# Fitting a nanobody to an Oxalobacter thiol:disulfide interchange protein

This site mixes hydrophobic side chains with lysines and glutamates, so a binder must cover greasy surface while accommodating the charges around it. The target is a thiol:disulfide interchange protein from Oxalobacter, possibly a single domain of it. All complexes here are computed models, and all outcomes are predictions rather than measurements.

Target: MEKIGLPKELAIKIVKGDGKRVIALFADPNCHYCQQFEKNLEDVNNVTVYVFPYNILSVDSMHLSHAIWCSPDPAKAWENWMLRKERPDAPSAECVFPNDKILELGAELKVRATPTIYFADGSRVEGAIPAQGMEEKFAAIQSA

Starting nanobody: EVQLVESGGGLVQAGGSLRLSCVASGITVSDSFLAWYRQPPGNERDWVATILLAVIAYADSVKGRFTVSRDNAKNTLYLQMNSLEPEDTATYYCWDYDNEIWGQGTLVTVSS

Predicted complex (target, then binder):
């Protein structure tokens, strides 16, 4: 089957439980608040997270995101790094990471802090919102 | 079962406008990861735009001319195409990233 949209898919998809509640996350892998948000997410089930690796803190962030993106399992590689600092192997020469496209997208959306979280009602939150805060947002969206 | 049905294609002169629709069933458009692609005659499919929640990205070739939007009540994704050029001639498809489902496509022909 032909690959479709690889460089055009700007996010790593992470599914927890049934994945029915959806968020988009702009995060830098070297941002301590982003790492805390990943820990907070361990207590949130039934969510799909689309991670846009938004490498604004350092060149190492870009190299790290590239390696995660190009790993055999980017979702697991992201989790392993954010929670346990397990650095993935360097990417193959043929694997392209769309860093500039993600930076351009974040600039257009005026994402100036990480983590920035988008919810299904179009709202966004800046900062490592705790699990209870996530559940309150989801509940408000579902009842609206 | 997930289905995507595109419509709104047709013949339009260069400089004109056209709005495409993608009606979805089996998914909720407002929280789905969806895209528009196009396939020019004799060529491979090219990415046009992607939408996820409030996050929208466009290919450089259409930025500023094309706009993606949704109507949640109709469970429909739209592509508003302005300032059309002959190079925009293609069959346009909507794509559901999660279910890996294409619509049947709708043909847009831009005459000079």
């Amino acid at each position: 089957m032909e690959k479709i949209g690889l460089p055009k898919e700007l996010a790593i998809k992470i599914v927890k439980g049934d994945g029915k509640r959806v968020i988009a996350l702009f995060a830098d892998p070297n941002c301590h608040y982003c790492q805390q948000f990943e820990k907070n997410l361990e207590d949130v089930n039934n969510v799909t997270v689309y991670v846009f690796p938004y490498n604004i803190l350092s060149v190492d962030s870009m190299h790290l995101s590239h390696a995660i993106w190009c790993s055999p399992d980017p979702a697991k590689a992201w989790e392993n790094w954010m929670l346990r600092k397990e650095r993935p192997d360097a990417p193959s020469a043929e694997c392209v990471f769309p860093n500039d496209k993600i930076l351009e997208l974040g600039a257009e959306l005026k994402v100036r802090a990480t983590p920035t979280i988008y919810f299904a009602d179009g709202s966004r939150v800046e900062g490592a919102i705790p699990a209870q805060g996530m559940e309150e947002k989801f509940a408000a969206i579902q009842s609206a | 079962e997930v289905q995507l049905v595109e419509s709104g294609g047709g013949l339009v002169q260069a400089g004109g406008s056209l709005r495409l629709s993608c009606v979805a069933s089996g998914i909720t458009v407002s929280d789905s990861f969806l895209a528009w692609y196009r396939q020019p005659p004799g060529n491979e499919r090219d990415w046009v735009a992607t939408i996820l929640l409030a996050v929208i990205a466009y290919a450089d070739s259409v930025k500023g001319r094309f706009t993606v939007s949704r109507d949640n009540a109709k469970n429909t994704l739209y592509l508003q195409m302005n300032s059309l050029e002959p190079e925009d001639t293609a069959t346009y498809y909507c794509w559901d990233y999660d279910n890996e489902i294409w619509g049947q496509g709708t043909l847009v022909t831009v005459s000079s």

Numbering is sequential along each chain, not by antibody convention. Every substitution is in the binder, and each step starts from the best design so far.

## The CDR2 and CDR3 contacts

Problem 1. Rate threonine 50 to leucine with aspartate 98 to methionine as a change to binding.

Solution. Very harmful, most likely. Binder Thr50 only grazes target Lys8, but binder Asp98 makes a salt bridge with target Lys13 and a hydrogen bond to target Tyr50. Methionine cannot replace that charge, a possible reason why no reliable pose emerges.

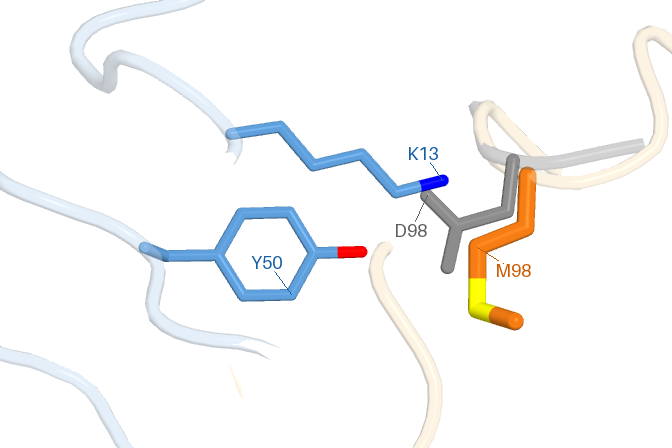
Aspartate 98 to methionine with target Lys13 and Tyr50, the old side chain gray, the new orange and the target's residues blue. Throughout, dashed lines are the polar contacts of just the one model drawn; the discussion ignores those that don't recur across predictions.

Problem 2. Would leucine 53 to phenylalanine with aspartate 98 to methionine improve the binder?

Solution. Probably not; it looks far worse. Binder Leu53 lies against target Val22, Ile23, Ala24, Tyr118, Phe119 and Ala120. The variant's placement is uncertain, and since the salt bridge is removed again, phenylalanine cannot be judged separately.

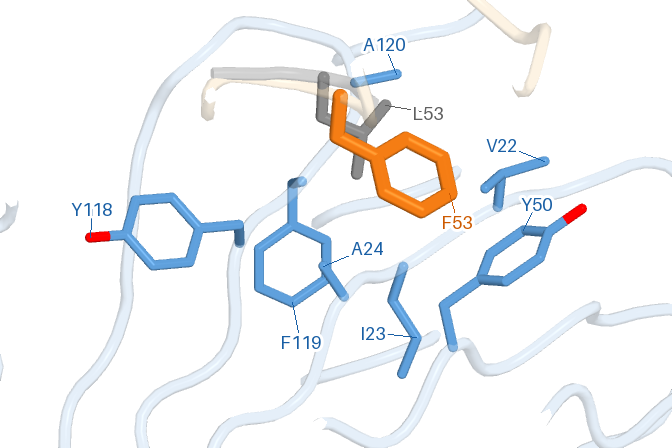
Leucine 53 to phenylalanine with target Val22, Ile23 and Tyr118.

Problem 3. How is binding affected by threonine 50 to isoleucine with valine 55 to isoleucine?

Solution. Very negatively, by prediction. Binder Val55 nestles among target Phe26, Leu105, Leu109 and Tyr118. Both substitutions add hydrophobic bulk, yet no dependable complex results, and the contacts do not explain why.

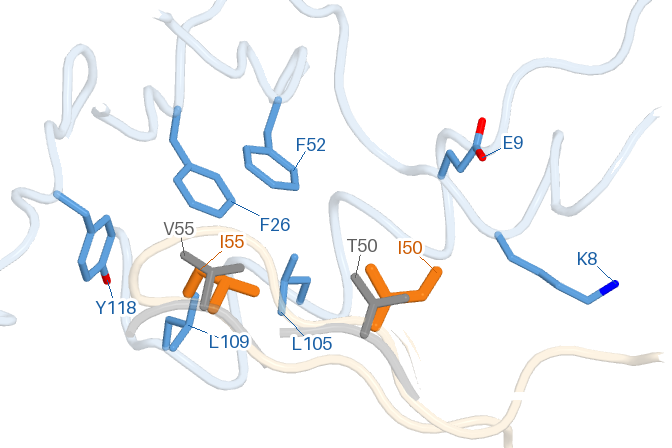
Isoleucines at binder positions 50 and 55 with target Lys8, Phe26 and Leu105.

Problem 4. Rate aspartate 98 to tyrosine.

Solution. Most likely very harmful, with no convincing pose. Tyrosine can hydrogen-bond but is neutral, so the loss plausibly comes from leaving target Lys13 without an acidic partner.

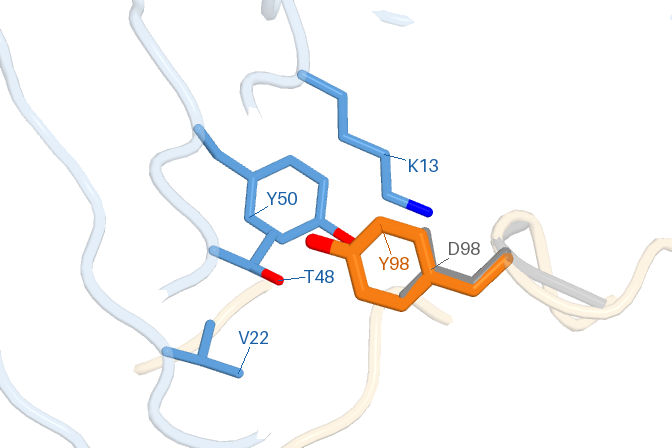
Aspartate 98 to tyrosine with target Lys13 and Tyr50.

Problem 5. Would aspartate 31 to asparagine, tyrosine 97 to aspartate and aspartate 98 to methionine make the binder better?

Solution. Probably yes, by a wide margin, and all three carry forward. Binder Tyr97 rested against target Glu9; Asp97 takes over the bonds to target Lys13 and Tyr50 and adds a backbone hydrogen bond to Lys13. Binder Met98 covers target Val22 and Tyr50, while binder residue 31 shifts from target Val22 to Ala120. Binder Tyr58 also gains a backbone hydrogen bond to target Lys101.

No substitution earns sole credit, but methionine seems acceptable at 98 once its neighbor supplies the acid.

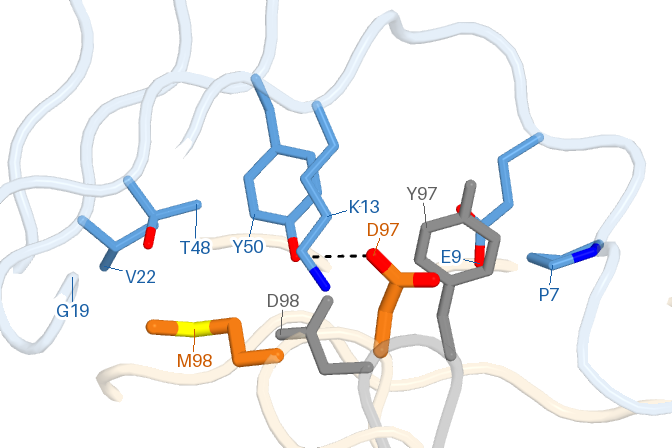
Tyrosine 97 to aspartate and aspartate 98 to methionine with target Lys13, Val22 and Tyr50.

## The surface around target Tyr50 and Glu9

Problem 6. How is binding affected by phenylalanine 33 to leucine with leucine 52 to phenylalanine?

Solution. The predicted effect is strongly negative. Binder Phe33 touches target Tyr50, and binder Leu52 touches target Ala24, Tyr50 and Phe52. The exchange yields no trustworthy arrangement, suggesting that shape matters here as well as hydrophobicity.

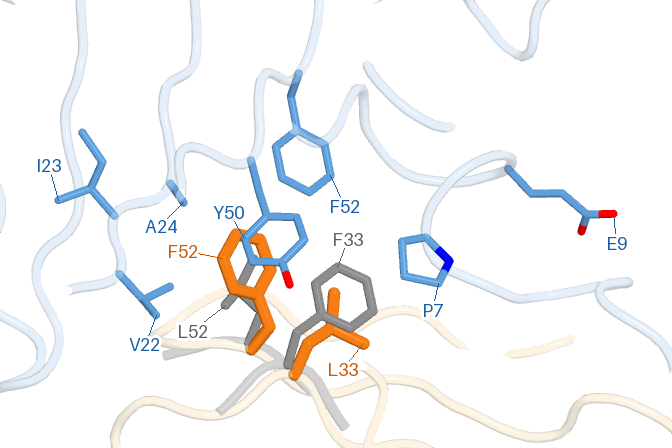
Phenylalanine 33 to leucine and leucine 52 to phenylalanine with target Ala24, Tyr50 and Phe52.

Problem 7. Rate threonine 50 to leucine.

Solution. Beneficial, most likely, and it is kept. Binder Thr50 has no consistent contact, whereas leucine reaches target Glu9 and Leu10, presumably burying more nonpolar surface. Binder Asn31 loses target Ala120. Leucine's success here suggests that step 1 suffered from losing the acid.

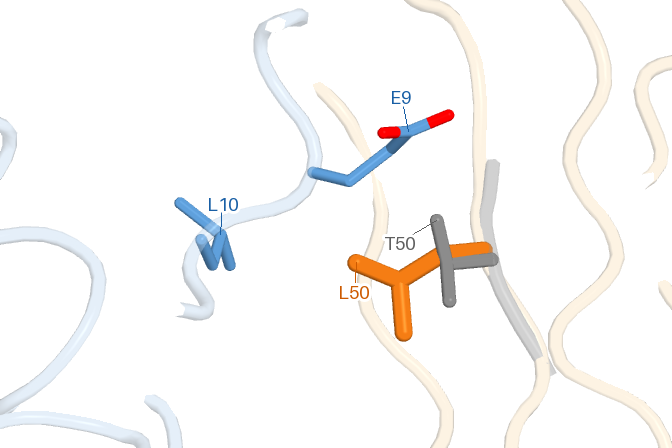
Threonine 50 to leucine with target Glu9 and Leu10.

Problem 8. Would tyrosine 58 to tryptophan, aspartate 97 to tyrosine and methionine 98 to leucine help?

Solution. Probably not; it looks far worse and cannot be placed reliably. Binder Tyr58 bonds through backbone to target Lys101, and binder Met98 touches target Val22. Any substitution could contribute, but target Lys13 again loses its acidic partner.

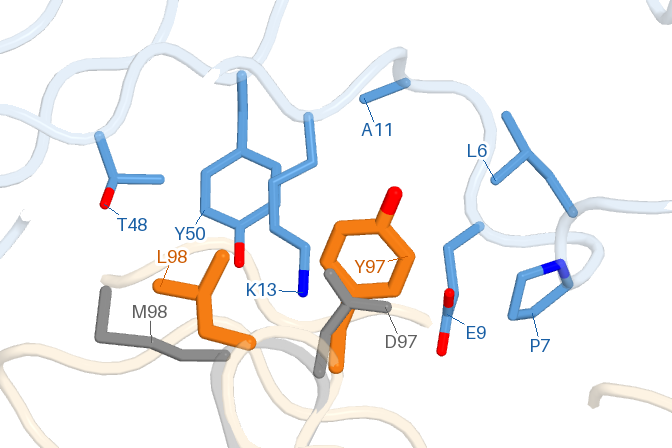
Aspartate 97 to tyrosine and methionine 98 to leucine with target Lys13 and Tyr50.

Problem 9. How is binding affected by phenylalanine 33 to tryptophan with aspartate 97 to phenylalanine?

Solution. Very negatively in the model, which finds no settled pose. Tryptophan may crowd target Glu9 and Tyr50, where binder Phe33 sits, while phenylalanine lacks aspartate's polar side chain. The two effects cannot be separated.

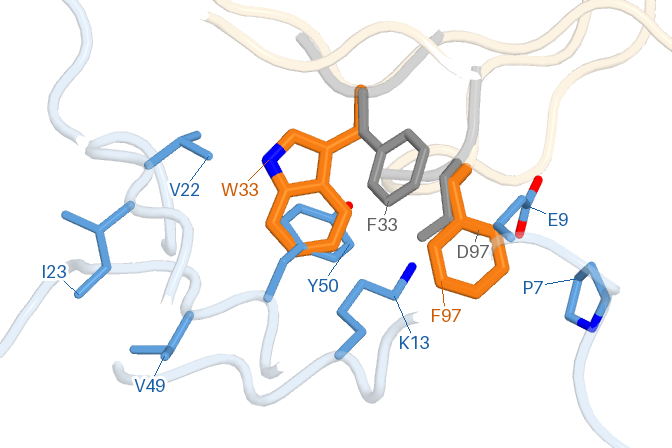
Phenylalanine 33 to tryptophan and aspartate 97 to phenylalanine with target Glu9, Lys13 and Tyr50.

Problem 10. Rate phenylalanine 33 to isoleucine.

Solution. Severely harmful, most likely. This substitution alone leaves the complex in doubt. A flat ring of phenylalanine's size may fit against target Glu9 and Tyr50 in a way that a shorter, branched chain cannot.

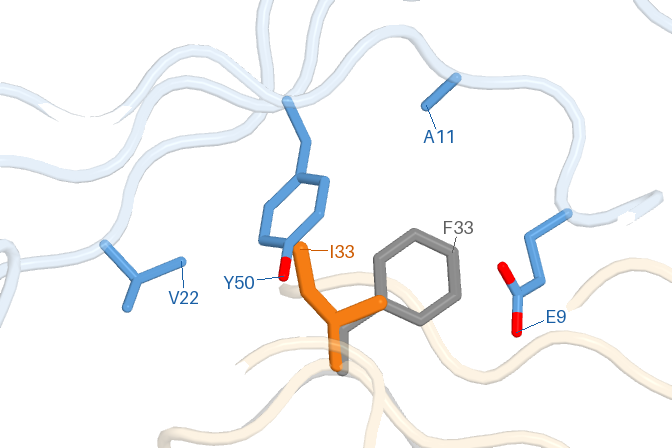
Phenylalanine 33 to isoleucine with target Glu9 and Tyr50.

Problem 11. Would asparagine 31 to tyrosine with aspartate 97 to histidine improve matters?

Solution. Probably not; it looks much worse, without a credible pose. In the best design so far, binder Asn31 hydrogen-bonds to the backbone of target Lys20 and touches Val22. Tyrosine may disturb that, and histidine offers target Lys13 no negative charge.

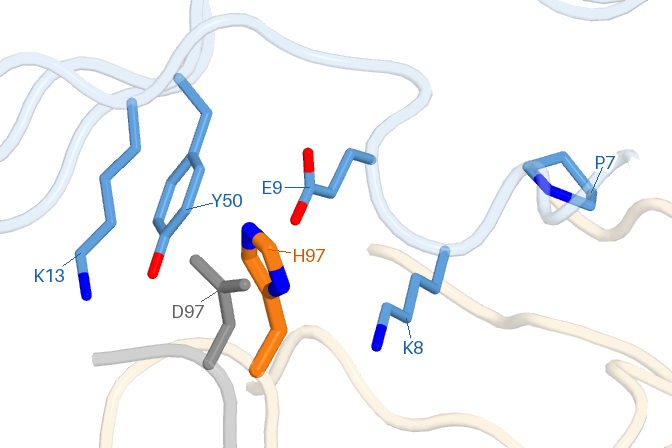
Aspartate 97 to histidine with target Glu9, Lys13 and Tyr50.

Problem 12. How is binding affected by aspartate 97 to lysine?

Solution. Very negatively, the prediction says, and no firm placement remains. Binder Asp97 sits near the like charge of target Glu9, so reversing it could relieve repulsion. Its bonds to target Lys13 and Tyr50 apparently matter more, and a lysine might repel Lys13.

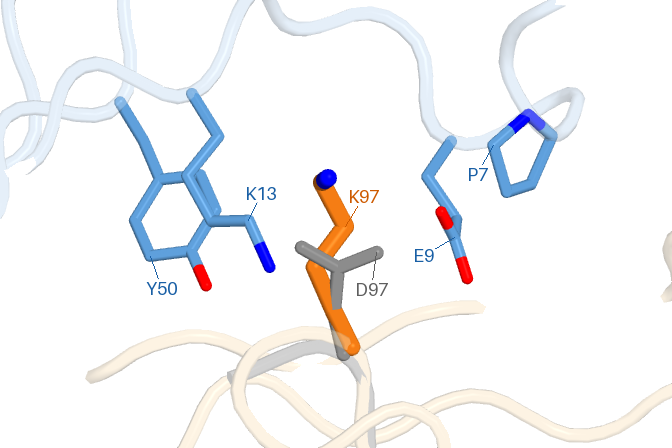
Aspartate 97 to lysine with target Glu9 and Lys13.

## CDR2 and the hydrophobic patch

Problem 13. Rate leucine 53 to phenylalanine with valine 55 to isoleucine.

Solution. Beneficial, most likely, and both are kept. Each retains its partners: target Val22, Ile23, Tyr118, Phe119 and Ala120 for binder Phe53, and target Phe26, Phe52, Leu105, Leu109 and Tyr118 for binder Ile55. The larger side chains may fill the same spaces more completely. Binder Phe33 replaces binder Leu52 against target Phe52, and binder Met98 gains a backbone hydrogen bond to target Tyr50.

Both substitutions appeared in losing pairs in steps 2 and 3, so their companions or the earlier background probably caused those losses.

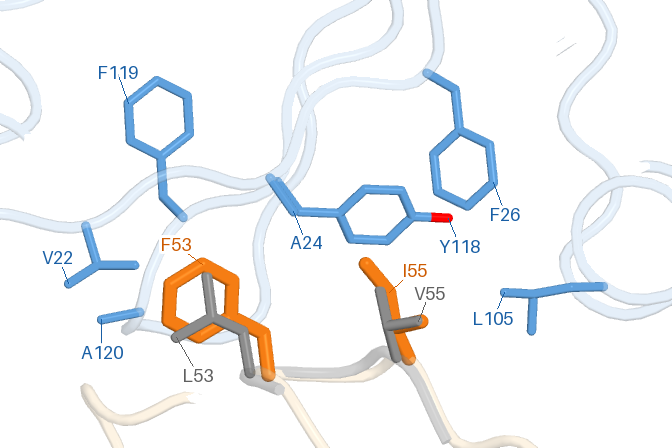
Leucine 53 to phenylalanine and valine 55 to isoleucine with target Val22, Phe26, Leu105 and Tyr118.

Problem 14. Would alanine 35 to lysine, leucine 50 to isoleucine and isoleucine 55 to tyrosine make the binder better?

Solution. Probably not; it looks far worse, with no assured pose. Binder Ala35 and Leu50 both touch target Glu9. Lysine could pair with that acid but may lack room, isoleucine branches earlier than leucine, and tyrosine may overfill the space by target Phe26 and Leu105. None is tested alone.

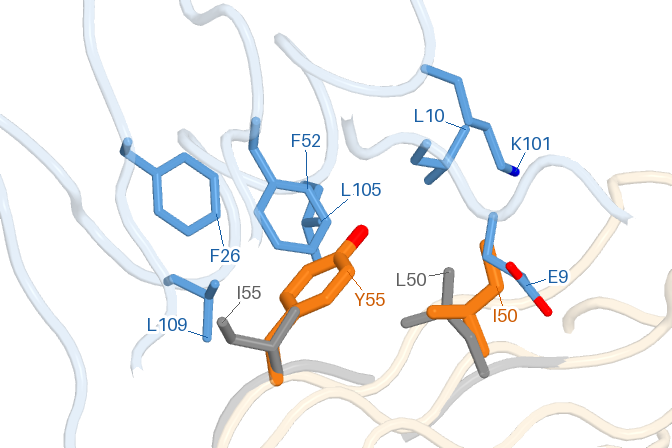
Isoleucine 55 to tyrosine and leucine 50 to isoleucine with target Glu9, Phe26 and Leu105.

Problem 15. How is binding affected by leucine 52 to tyrosine, isoleucine 56 to phenylalanine and tyrosine 58 to arginine?

Solution. Very negatively, as computed, leaving the placement unresolved. Binder Leu52 meets target Ala24 and Tyr50, where a ring may be too large, as possibly in step 6. Binder Ile56 only brushes target Leu105, and arginine at 58 could bring positive charge near target Lys101. The cause remains open.

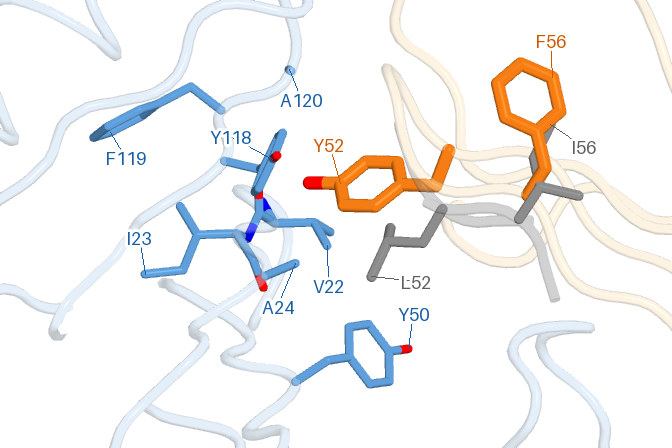
Leucine 52 to tyrosine and isoleucine 56 to phenylalanine with target Ala24, Tyr50 and Tyr118.

## The whole interface

The best design overall comes from step 13 and carries Asn31, Leu50, Phe53, Ile55, Asp97 and Met98. It is predicted to bind far better than the start, with a confidently modelled interface.

Final nanobody: EVQLVESGGGLVQAGGSLRLSCVASGITVSNSFLAWYRQPPGNERDWVALILFAIIAYADSVKGRFTVSRDNAKNTLYLQMNSLEPEDTATYYCWDDMNEIWGQGTLVTVSS

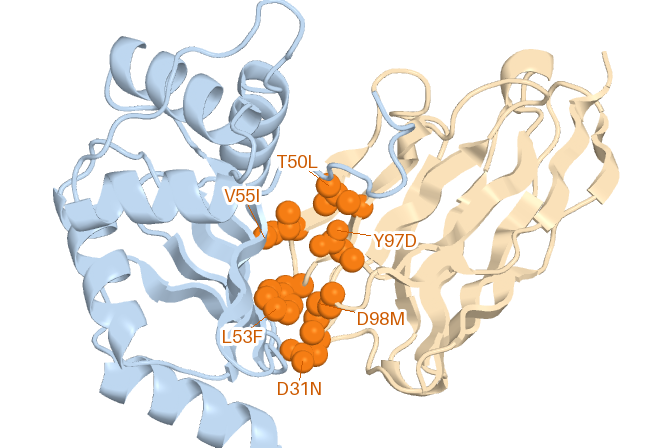
The final complex, target pale blue and binder pale orange, with side chains that differ from the start as orange spheres.

The predictions favor a hydrophobic CDR2: binder Leu50 against target Glu9 and Leu10, binder Leu52 against target Ala24 and Tyr50, and binder Phe53 and Ile55 in the patch around target Tyr118. They also favor phenylalanine at binder position 33 and an acid facing target Lys13, best supplied here by Asp97 with Met98 beside it.

The clearest things to avoid are removing that acid without a replacement, reversing its charge, and trading the ring at 33 for isoleucine. Rings at binder position 52, tyrosine at 55 and isoleucine at 50 also look unpromising, though they appear only in combinations.